# Fitting a minibinder to a Heliorestis LysR family regulator

The surface this binder covers is a long helical face, with adjoining patches from an earlier helix and the target's N-terminus. Hydrophobic side chains run down its middle, and polar ones line the edges. The target is a LysR family transcriptional regulator from Heliorestis, possibly a single domain of it.

Target sequence: MNFNQLKVFCLVAEVKSFSKAAKLAHLTQPAISSQIQSLESTLGATLFTRTSTGVYLTDAGQVAHHYIKKMLLIQEELNDQLRLHDQYLP

The starting minibinder, our first running best, has 71 residues and lays two helices against this surface.

Starting sequence: SESEEERLARLRKRLKEFQDEINKLEEAVSEDDEGMVEVLKRLFKFLKERLKEMEEAVEELEKLEKEEDDD

The two are predicted to dock like this:
């Protein structure tokens, strides 16, 4: 589980589309799908449901999105402080 | 504008609050929902590892801030 997978997961959750997320992230749709599948394997659950009306979070996906988003927001603030001290940033 | 010391203190407070939230939720998780319990265990293991790394980074930045004051 890595930072890029988590960002991709949150992006798909927010735009509700694998193809839109791929365009926004400058990745191919297979790359987006692969990163989501890897995260799902790590957590042991599917995170998205495809319906006739679109892509939605499962119950596990809603919980994961809540906590992963909070962690990413704190990480971004920390990254800003690290940049001020000329530290390596991913 | 906000000082570096104030920004680092806010970061430390947010990290502590998030860790406390995770610990509290771990204590409240019911074993009756085995599927969700397993997801939460794996998620919280990852989050706790990341939060520890972030705390260590904040600690290093705090050391650097102190050294600048001494110089």
């Amino acid at each position: 589980m890595n930072f890029n997978q988590l960002k991709v997961f949150c992006l798909v959750a927010e735009v509700k589309s694998f193809s839109k997320a791929a365009k926004l992230a400058h990745l191919t749709q297979p790359a987006i799908s692969s990163q989501i599948q890897s995260l799902e394997s790590t957590l042991g659950a599917t995170l998205f449901t495809r319906t006739s009306t679109g892509v939605y979070l499962t119950d596990a996906g809603q919980v994961a999105h809540h906590y992963i988003k909070k962690m990413l927001l704190i990480q971004e603030e920390l990254n800003d402080q690290l940049r001020l001290h000329d530290q390596y940033l991913p | 504008s906000e000082s570096e010391e104030e920004r680092l203190a806010r970061l430390r407070k947010r990290l502590k609050e998030f860790q406390d939230e995770i610990n509290k939720l771990e204590e409240a998780v019911s074993e009756d929902d085995e599927g969700m319990v397993e997801v939460l265990k794996r998620l919280f293991k990852f989050l706790k590892e990341r939060l520890k790394e972030m705390e260590e980074a904040v600690e290093e930045l705090e050391k650097l801030e102190k050294e600048e004051d001494d110089d």

Every structure and binding change here is computed rather than measured. Replacements are always in the binder, and each mutant is built on the running best, which stays unchanged unless the mutant beats it.

## 1. Positions 18, 25 and 58

Engineered into the running best, phenylalanine 18 to tryptophan, leucine 25 to isoleucine and valine 58 to phenylalanine greatly loosen predicted binding. The tryptophan keeps the target's Tyr67, Lys70, Met71 and Ile74, the isoleucine keeps Tyr67, and the phenylalanine leans harder on Leu78. Elsewhere, the binder's Phe46 loses the target's Met71. Added bulk may be prying at the fit, though the contacts hardly explain so large a drop.

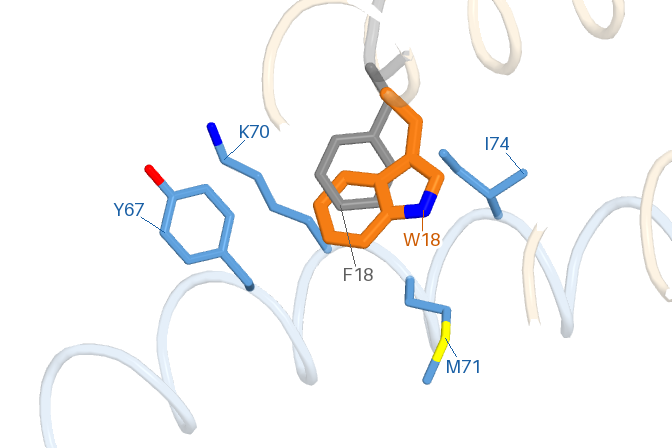
Phenylalanine 18 (gray) to tryptophan (orange), with the target's Tyr67, Lys70, Met71 and Ile74 (blue). The close-ups each come from a single predicted structure, whose polar contacts are dashed; a bond that most other predictions lack is treated as absent in the text.

## 2. Positions 18, 39 and 50

Carrying phenylalanine 18 to leucine, valine 39 to phenylalanine and arginine 50 to glycine, the binder is predicted to bind about like the running best. Where the valine met only the target's Ala60, the new ring also covers Leu43, Ala45 and Val63. The leucine gives up the target's Tyr67, and the glycine loses a hydrogen bond to Gln75. Gains and losses may cancel.

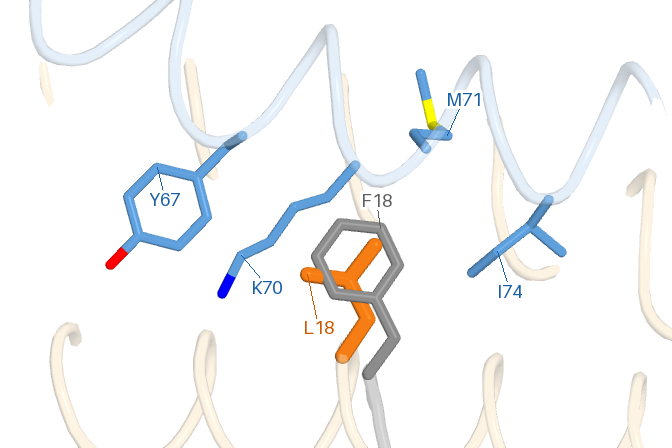
Phenylalanine 18 to leucine, with the target's Tyr67, Lys70, Met71 and Ile74.

## 3. Positions 11, 43 and 58

With the running best as baseline, leucine 11 to tyrosine, leucine 43 to methionine and valine 58 to alanine lower predicted affinity. On the target, the tyrosine trades Glu77 for Ile74, while the methionine gains Leu43 and Val63 but loses Ile68. The alanine, like the valine, only grazes Leu78. The binder's Arg14 and Leu15 both leave the target's Ile74, perhaps displaced by the tyrosine.

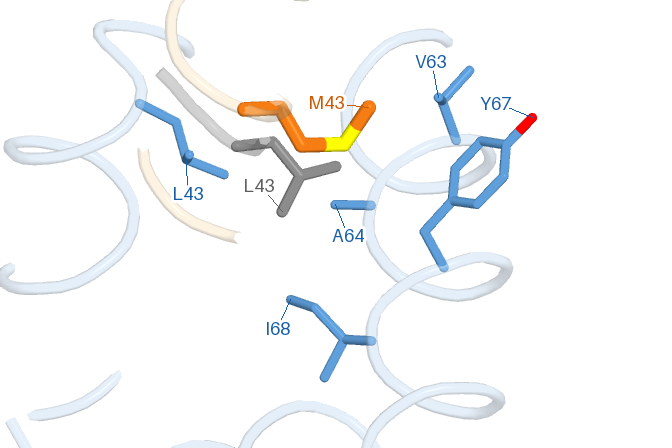
Leucine 43 to methionine, with the target's Leu43, Val63, Ala64, Tyr67 and Ile68.

## 4. Positions 7, 14 and 42

Benchmarked against the running best, the mutant with arginine 7 to lysine, arginine 14 to glutamine and arginine 42 to lysine ranks about equally for predicted binding. The new side chains still rest against the target's Gln81, Ile74 and Leu43, respectively. A hydrogen bond to Gln81 and a salt bridge to Glu77 disappear, suggesting that these polar links contribute little.

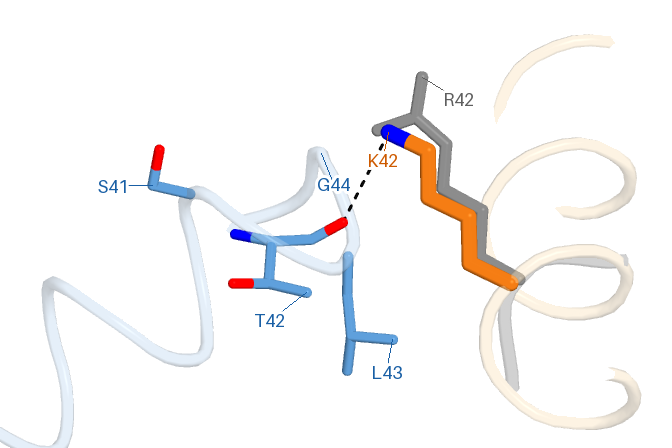
Arginine 42 to lysine, with the target's Ser41, Thr42, Leu43 and Gly44.

## 5. Positions 4, 14 and 66

Glutamate 4 to arginine, arginine 14 to lysine and lysine 66 to glutamate neither appreciably help nor hurt modelled binding. The new lysine preserves the salt bridge to the target's Glu77. Position 4 loses its hydrogen bond to the target's His85, and position 66 has no lasting contact either way. These peripheral sites appear to tolerate charge reversal.

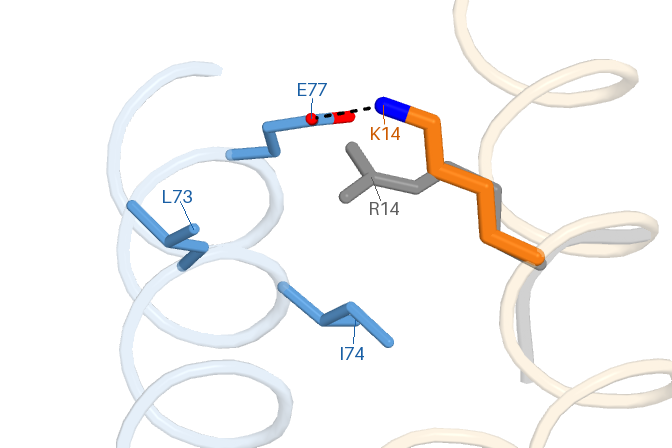
Arginine 14 to lysine, with the target's Leu73, Ile74 and Glu77.

## 6. Positions 18, 47 and 68

This binder, carrying phenylalanine 18 to leucine, leucine 47 to lysine and glutamate 68 to arginine, falls far below the running best in predicted binding. It cannot be placed reliably, so there are no new contacts to read. Leucine at 18 was tolerated in mutant 2, and position 68 is marginal. My suspect is the lysine, which brings charge to a site that lay against the target's Tyr67 and Met71.

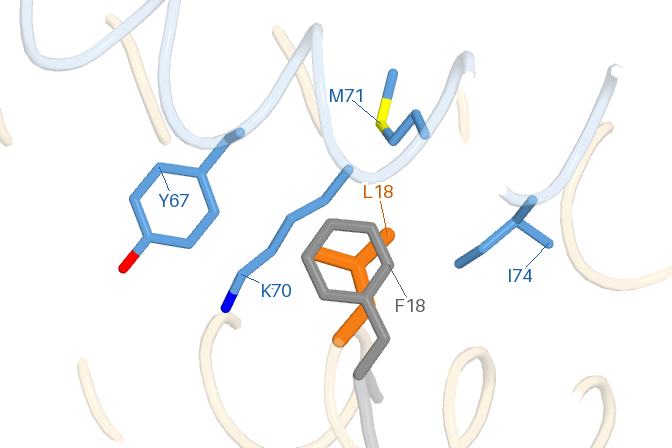
Phenylalanine 18 to leucine, with the target's Tyr67, Lys70, Met71 and Ile74.

## 7. Positions 7, 43 and 61

Built into the running best, arginine 7 to phenylalanine, leucine 43 to phenylalanine and leucine 61 to arginine sharply loosen predicted binding. The binder shifts. The ring at 43 leaves the target's Ala64 and Tyr67 for Met1, Leu6 and Met71, while the ring at 7 lies against Glu77 and Gln81. The arginine exchanges contact with the target's Gln81, Leu82 and His85 for a salt bridge to Asp86. Crowding at 43 or lost packing at 61 could be responsible.

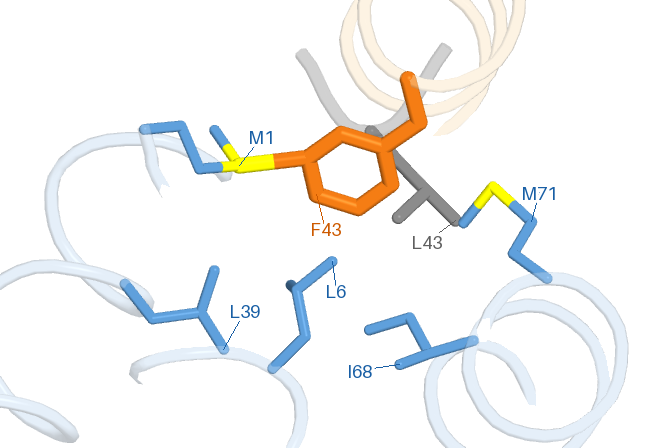
Leucine 43 to phenylalanine, the old binder overlaid on the new pose, with the target's Met1, Leu6, Leu39, Ile68 and Met71.

## 8. Positions 36, 44 and 57

With methionine 36 to valine, phenylalanine 44 to methionine and alanine 57 to proline, the binder is expected to bind worse than the running best. The valine keeps the target's Asp59 and Ala60, but position 44 lets go of Tyr67. The proline touches the target's Leu82 as well as Leu78, yet lacks the backbone amide hydrogen a helix needs, so it may strain the second helix.

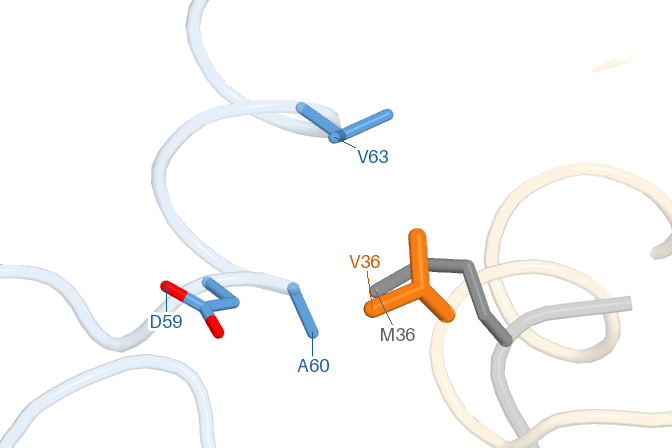
Methionine 36 to valine, with the target's Asp59, Ala60 and Val63.

## 9. Positions 4, 18 and 61

Relative to the running best, glutamate 4 to aspartate, phenylalanine 18 to tyrosine and leucine 61 to methionine lower predicted affinity. The tyrosine keeps the old ring's contacts and hydrogen-bonds to the backbone of the target's Tyr67. Both other replacements lose the target's His85, though the methionine gains Leu78. An extra hydrogen bond need not pay, perhaps because burying a hydroxyl means stripping away its water.

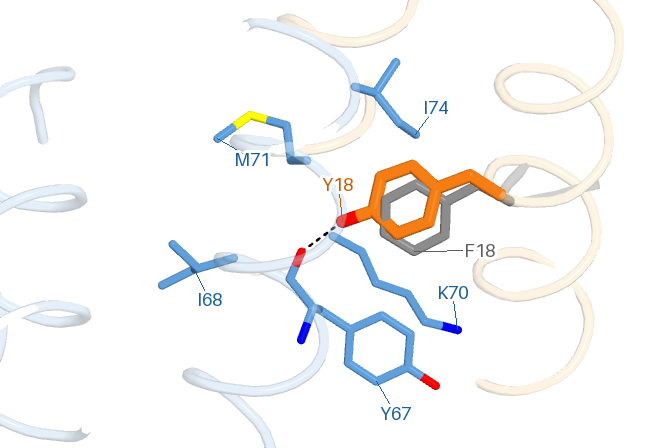
Phenylalanine 18 to tyrosine, with the target's Tyr67, Ile68, Lys70, Met71 and Ile74.

## 10. Positions 7, 42 and 47

The mutant with arginine 7 to tyrosine, arginine 42 to glutamate and leucine 47 to aspartate ranks far below the running best for predicted binding. The tyrosine hydrogen-bonds to the backbone of the target's Glu77, and the glutamate stays against its Leu43. The aspartate keeps the target's Met71 but loses Tyr67. Alongside mutant 6, this suggests that position 47 tolerates neither charge, though neither replacement is tested alone.

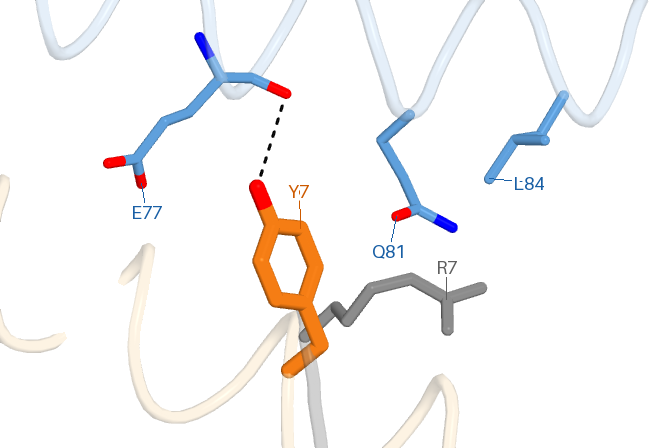
Arginine 7 to tyrosine, with the target's Glu77, Gln81 and Leu84.

## 11. Positions 18, 39 and 46

Together, phenylalanine 18 to leucine, valine 39 to phenylalanine and phenylalanine 46 to leucine help modelled binding. The leucine at 18 retains the old ring's partners, and the phenylalanine spreads over the target's Leu43, Ala45, Ala60, Val63 and Ala64, a patch whose small alanines probably leave it room. The leucine at 46 keeps the target's Met1 and Leu6 but releases Met71. The advantage over mutant 2 could come from that leucine or from retaining the binder's Arg50. All three replacements enter the running best.

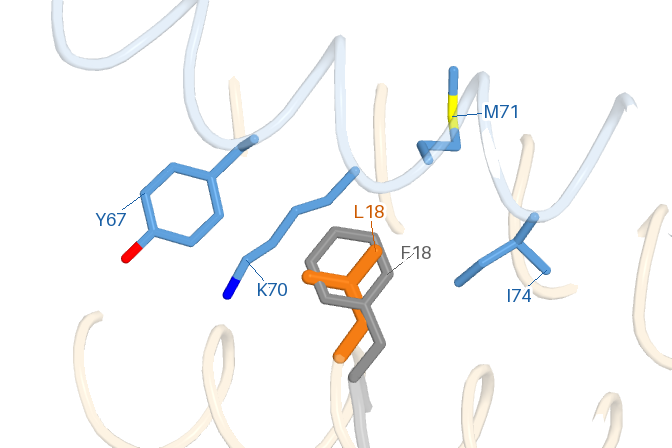
Phenylalanine 18 to leucine, with the target's Tyr67, Lys70, Met71 and Ile74.

## 12. Positions 11, 14 and 39

Carrying leucine 11 to threonine, arginine 14 to lysine and phenylalanine 39 to methionine, this binder is predicted to underperform the running best. The threonine swaps nonpolar contact for hydrogen bonds to the target's Glu77 and Gln81, and the lysine keeps the Glu77 salt bridge. The methionine misses the target's Val63 and Ala64, making the lost ring a plausible cause.

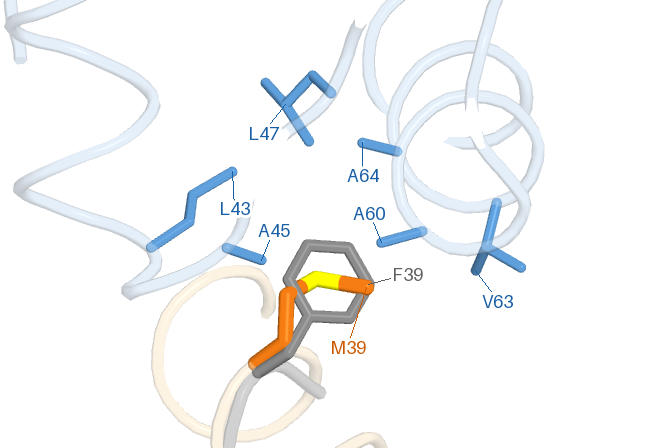
Phenylalanine 39 to methionine, with the target's Leu43, Ala45, Leu47, Ala60, Val63 and Ala64.

## 13. Positions 37, 54 and 57

Engineered into the running best, valine 37 to alanine, methionine 54 to isoleucine and alanine 57 to valine greatly tighten predicted binding. Position 37 stays off the interface. The isoleucine leaves the target's Ile74 and Leu78 for Phe3, keeping Gln75, while the new valine adds Leu82 to Leu78. Nearby, the binder's Arg50 gains the target's Phe3, and its Val58 settles against Leu78. Compact branched side chains seem to suit this hydrophobic stretch, though the credit cannot be divided. All three are carried forward.

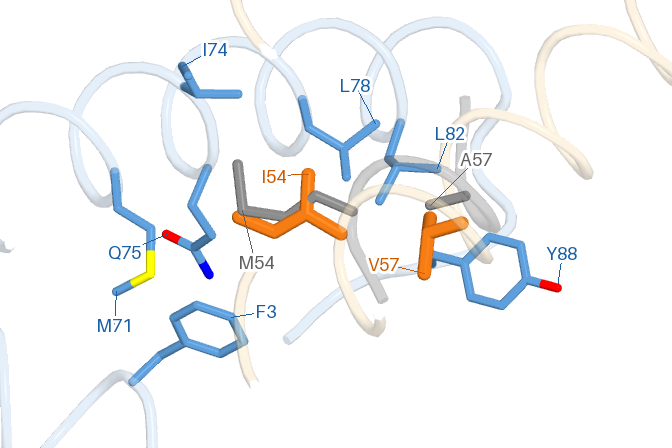
Methionine 54 to isoleucine and alanine 57 to valine, with the target's Phe3, Gln75, Leu78 and Leu82.

## 14. Positions 30, 50 and 59

Carrying serine 30 to alanine, arginine 50 to glycine and glutamate 59 to aspartate, the binder is predicted to bind worse than the running best. Positions 30 and 59 make no lasting target contact. The glycine gives up packing against the target's Phe3 and Met71 and a hydrogen bond to its Met1 backbone, but the binder's Glu53 takes over that bond. The contacts leave the cause unsettled; glycine and aspartate together may weaken the helix.

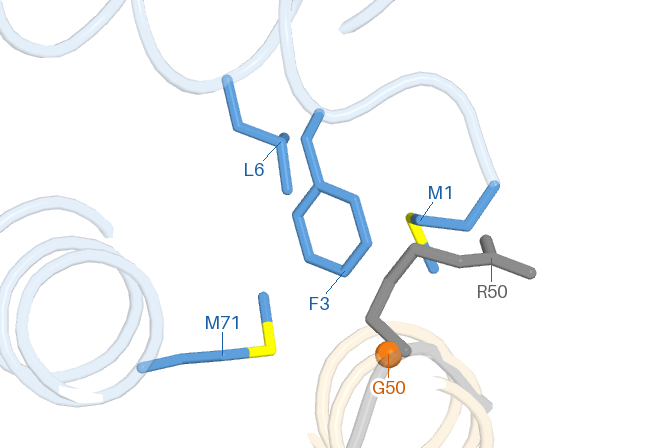
Arginine 50 to glycine, with the target's Met1, Phe3, Leu6 and Met71.

## 15. Positions 39, 40 and 61

Against the running best, phenylalanine 39 to alanine, leucine 40 to lysine and leucine 61 to isoleucine lower predicted affinity. The alanine merely brushes the target's Leu43 and Ala45, the lysine loses a faint contact with Val63, and the isoleucine trades Gln81 and His85 for Leu82. As in mutant 12, removing the ring accompanies a decline, suggesting that its coverage matters.

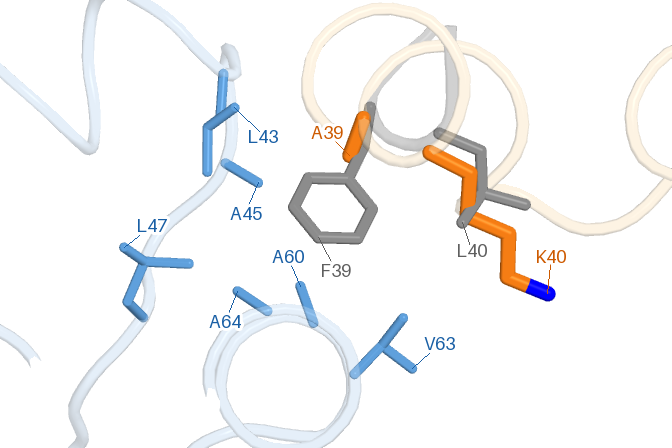
Phenylalanine 39 to alanine and leucine 40 to lysine, with the target's Leu43, Ala45, Ala60, Val63 and Ala64.

## 16. Positions 7, 11 and 68

The mutant with arginine 7 to lysine, leucine 11 to glutamine and glutamate 68 to arginine ranks about level with the running best for predicted binding. The glutamine loses the target's Ile74 but keeps Glu77 and Leu78, and the other two sites remain marginal. Tolerance of arginine at 68 strengthens the case against the lysine in mutant 6.

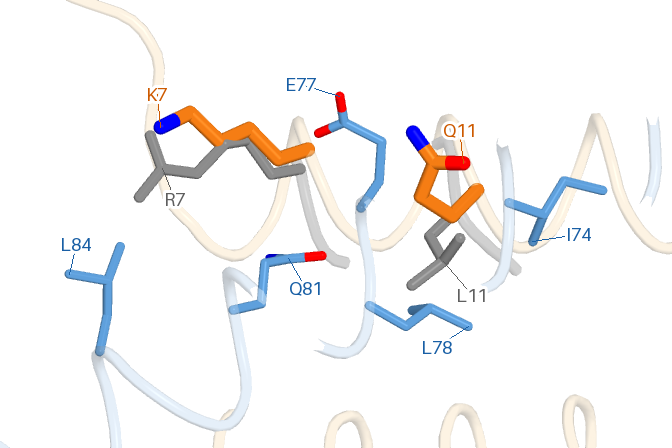
Leucine 11 to glutamine and arginine 7 to lysine, with the target's Ile74, Glu77, Leu78 and Gln81.

## 17. Positions 40, 50 and 60

Leucine 40 to glutamine, arginine 50 to lysine and glutamate 60 to tyrosine leave modelled binding about unchanged. The lysine reproduces the arginine's contacts with the target's Met1, Phe3 and Met71, as a similarly long, basic side chain might. Neither other replacement has a steady partner on the target.

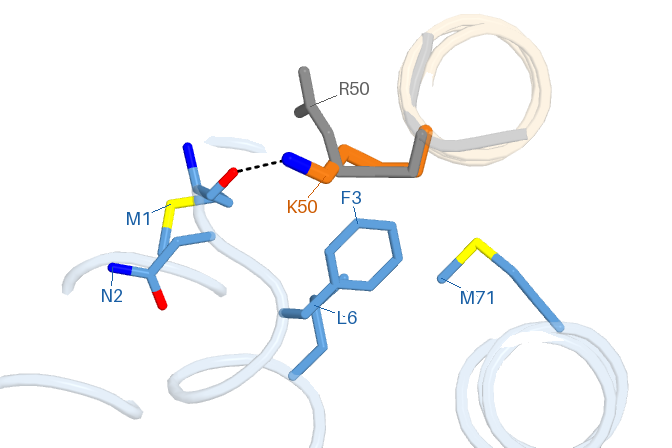
Arginine 50 to lysine, with the target's Met1, Phe3 and Met71.

## 18. Positions 4, 15 and 50

This binder, carrying glutamate 4 to alanine, leucine 15 to isoleucine and arginine 50 to glycine, roughly matches the running best in predicted binding. The alanine sheds only glancing contacts, and the isoleucine sits more firmly against the target's Ile74. The binder's Glu53 again takes over the hydrogen bond to the target's Met1. The glycine alone therefore seems insufficient to explain mutant 14.

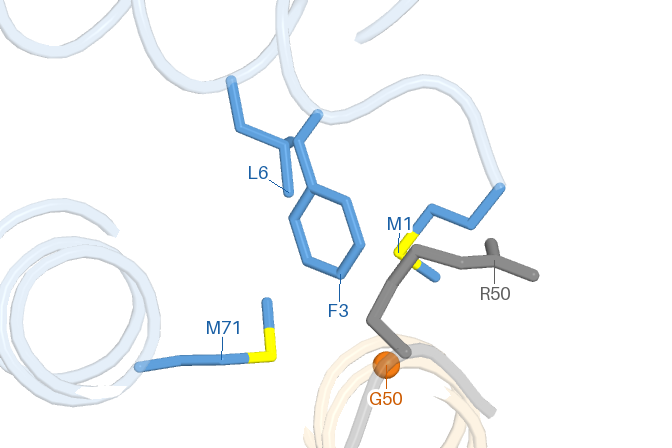
Arginine 50 to glycine, with the target's Met1, Phe3, Leu6 and Met71.

## 19. Positions 7, 11 and 50

Built into the running best, arginine 7 to lysine, leucine 11 to threonine and arginine 50 to glycine roughly preserve predicted binding. The lysine engages the target's Gln81, and the threonine hydrogen-bonds to Glu77 and Gln81 while touching Leu78. The binder's Glu53 once more stands in for the arginine at the target's Met1. With threonine tolerated here, position 39 becomes the likelier explanation for mutant 12.

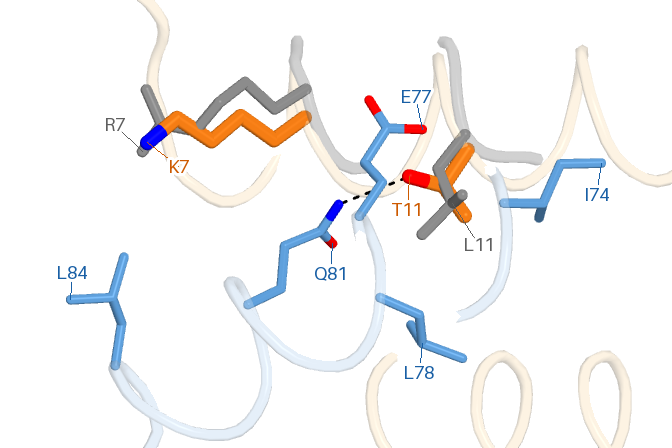
Leucine 11 to threonine and arginine 7 to lysine, with the target's Glu77, Leu78 and Gln81.

## What this target wants

The overall best is mutant 13, with a confidently modelled interface and predicted binding far above the start. Its changes from the starting binder are Leu18, Ala37, Phe39, Leu46, Ile54 and Val57.

Final sequence: SESEEERLARLRKRLKELQDEINKLEEAVSEDDEGMAEFLKRLFKLLKERLKEIEEVVEELEKLEKEEDDD

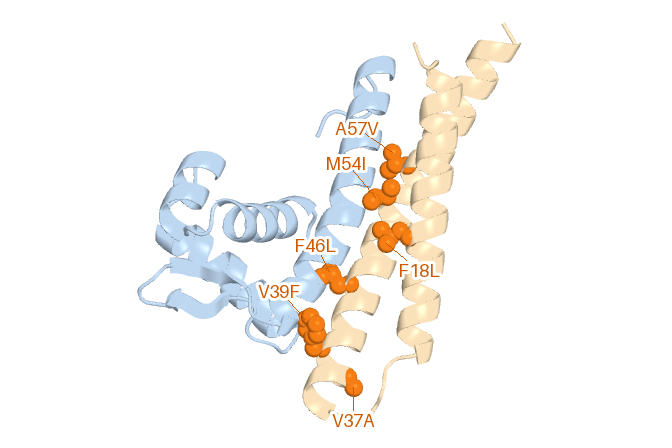
The final complex, with the target pale blue, the binder pale orange and side chains differing from the start as orange spheres.

The predictions favor a continuous hydrophobic strip, carried mainly by the binder's second helix. They favor phenylalanine at 39 over the target's Ala45, Ala60, Val63 and Ala64, and leucines at 43, 46 and 47 against its Ile68, Leu6 and Met71, respectively. Further along, they favor the binder's branched Ile54 and Val57 against the target's Phe3, Leu78 and Leu82, with leucine retained at 61. On the first helix, leucine suffices at 18, beside the target's Met71 and Ile74.

Polar contacts appear more negotiable: binder positions 4, 7, 14 and 50 accept several chemistries, and 11 accepts glutamine or threonine. Since every mutant combines replacements, the warnings are inferences. The predictions argue against charge at 47, shrinking 39, proline in the second helix, and added bulk at 11, 18, 43 or 58.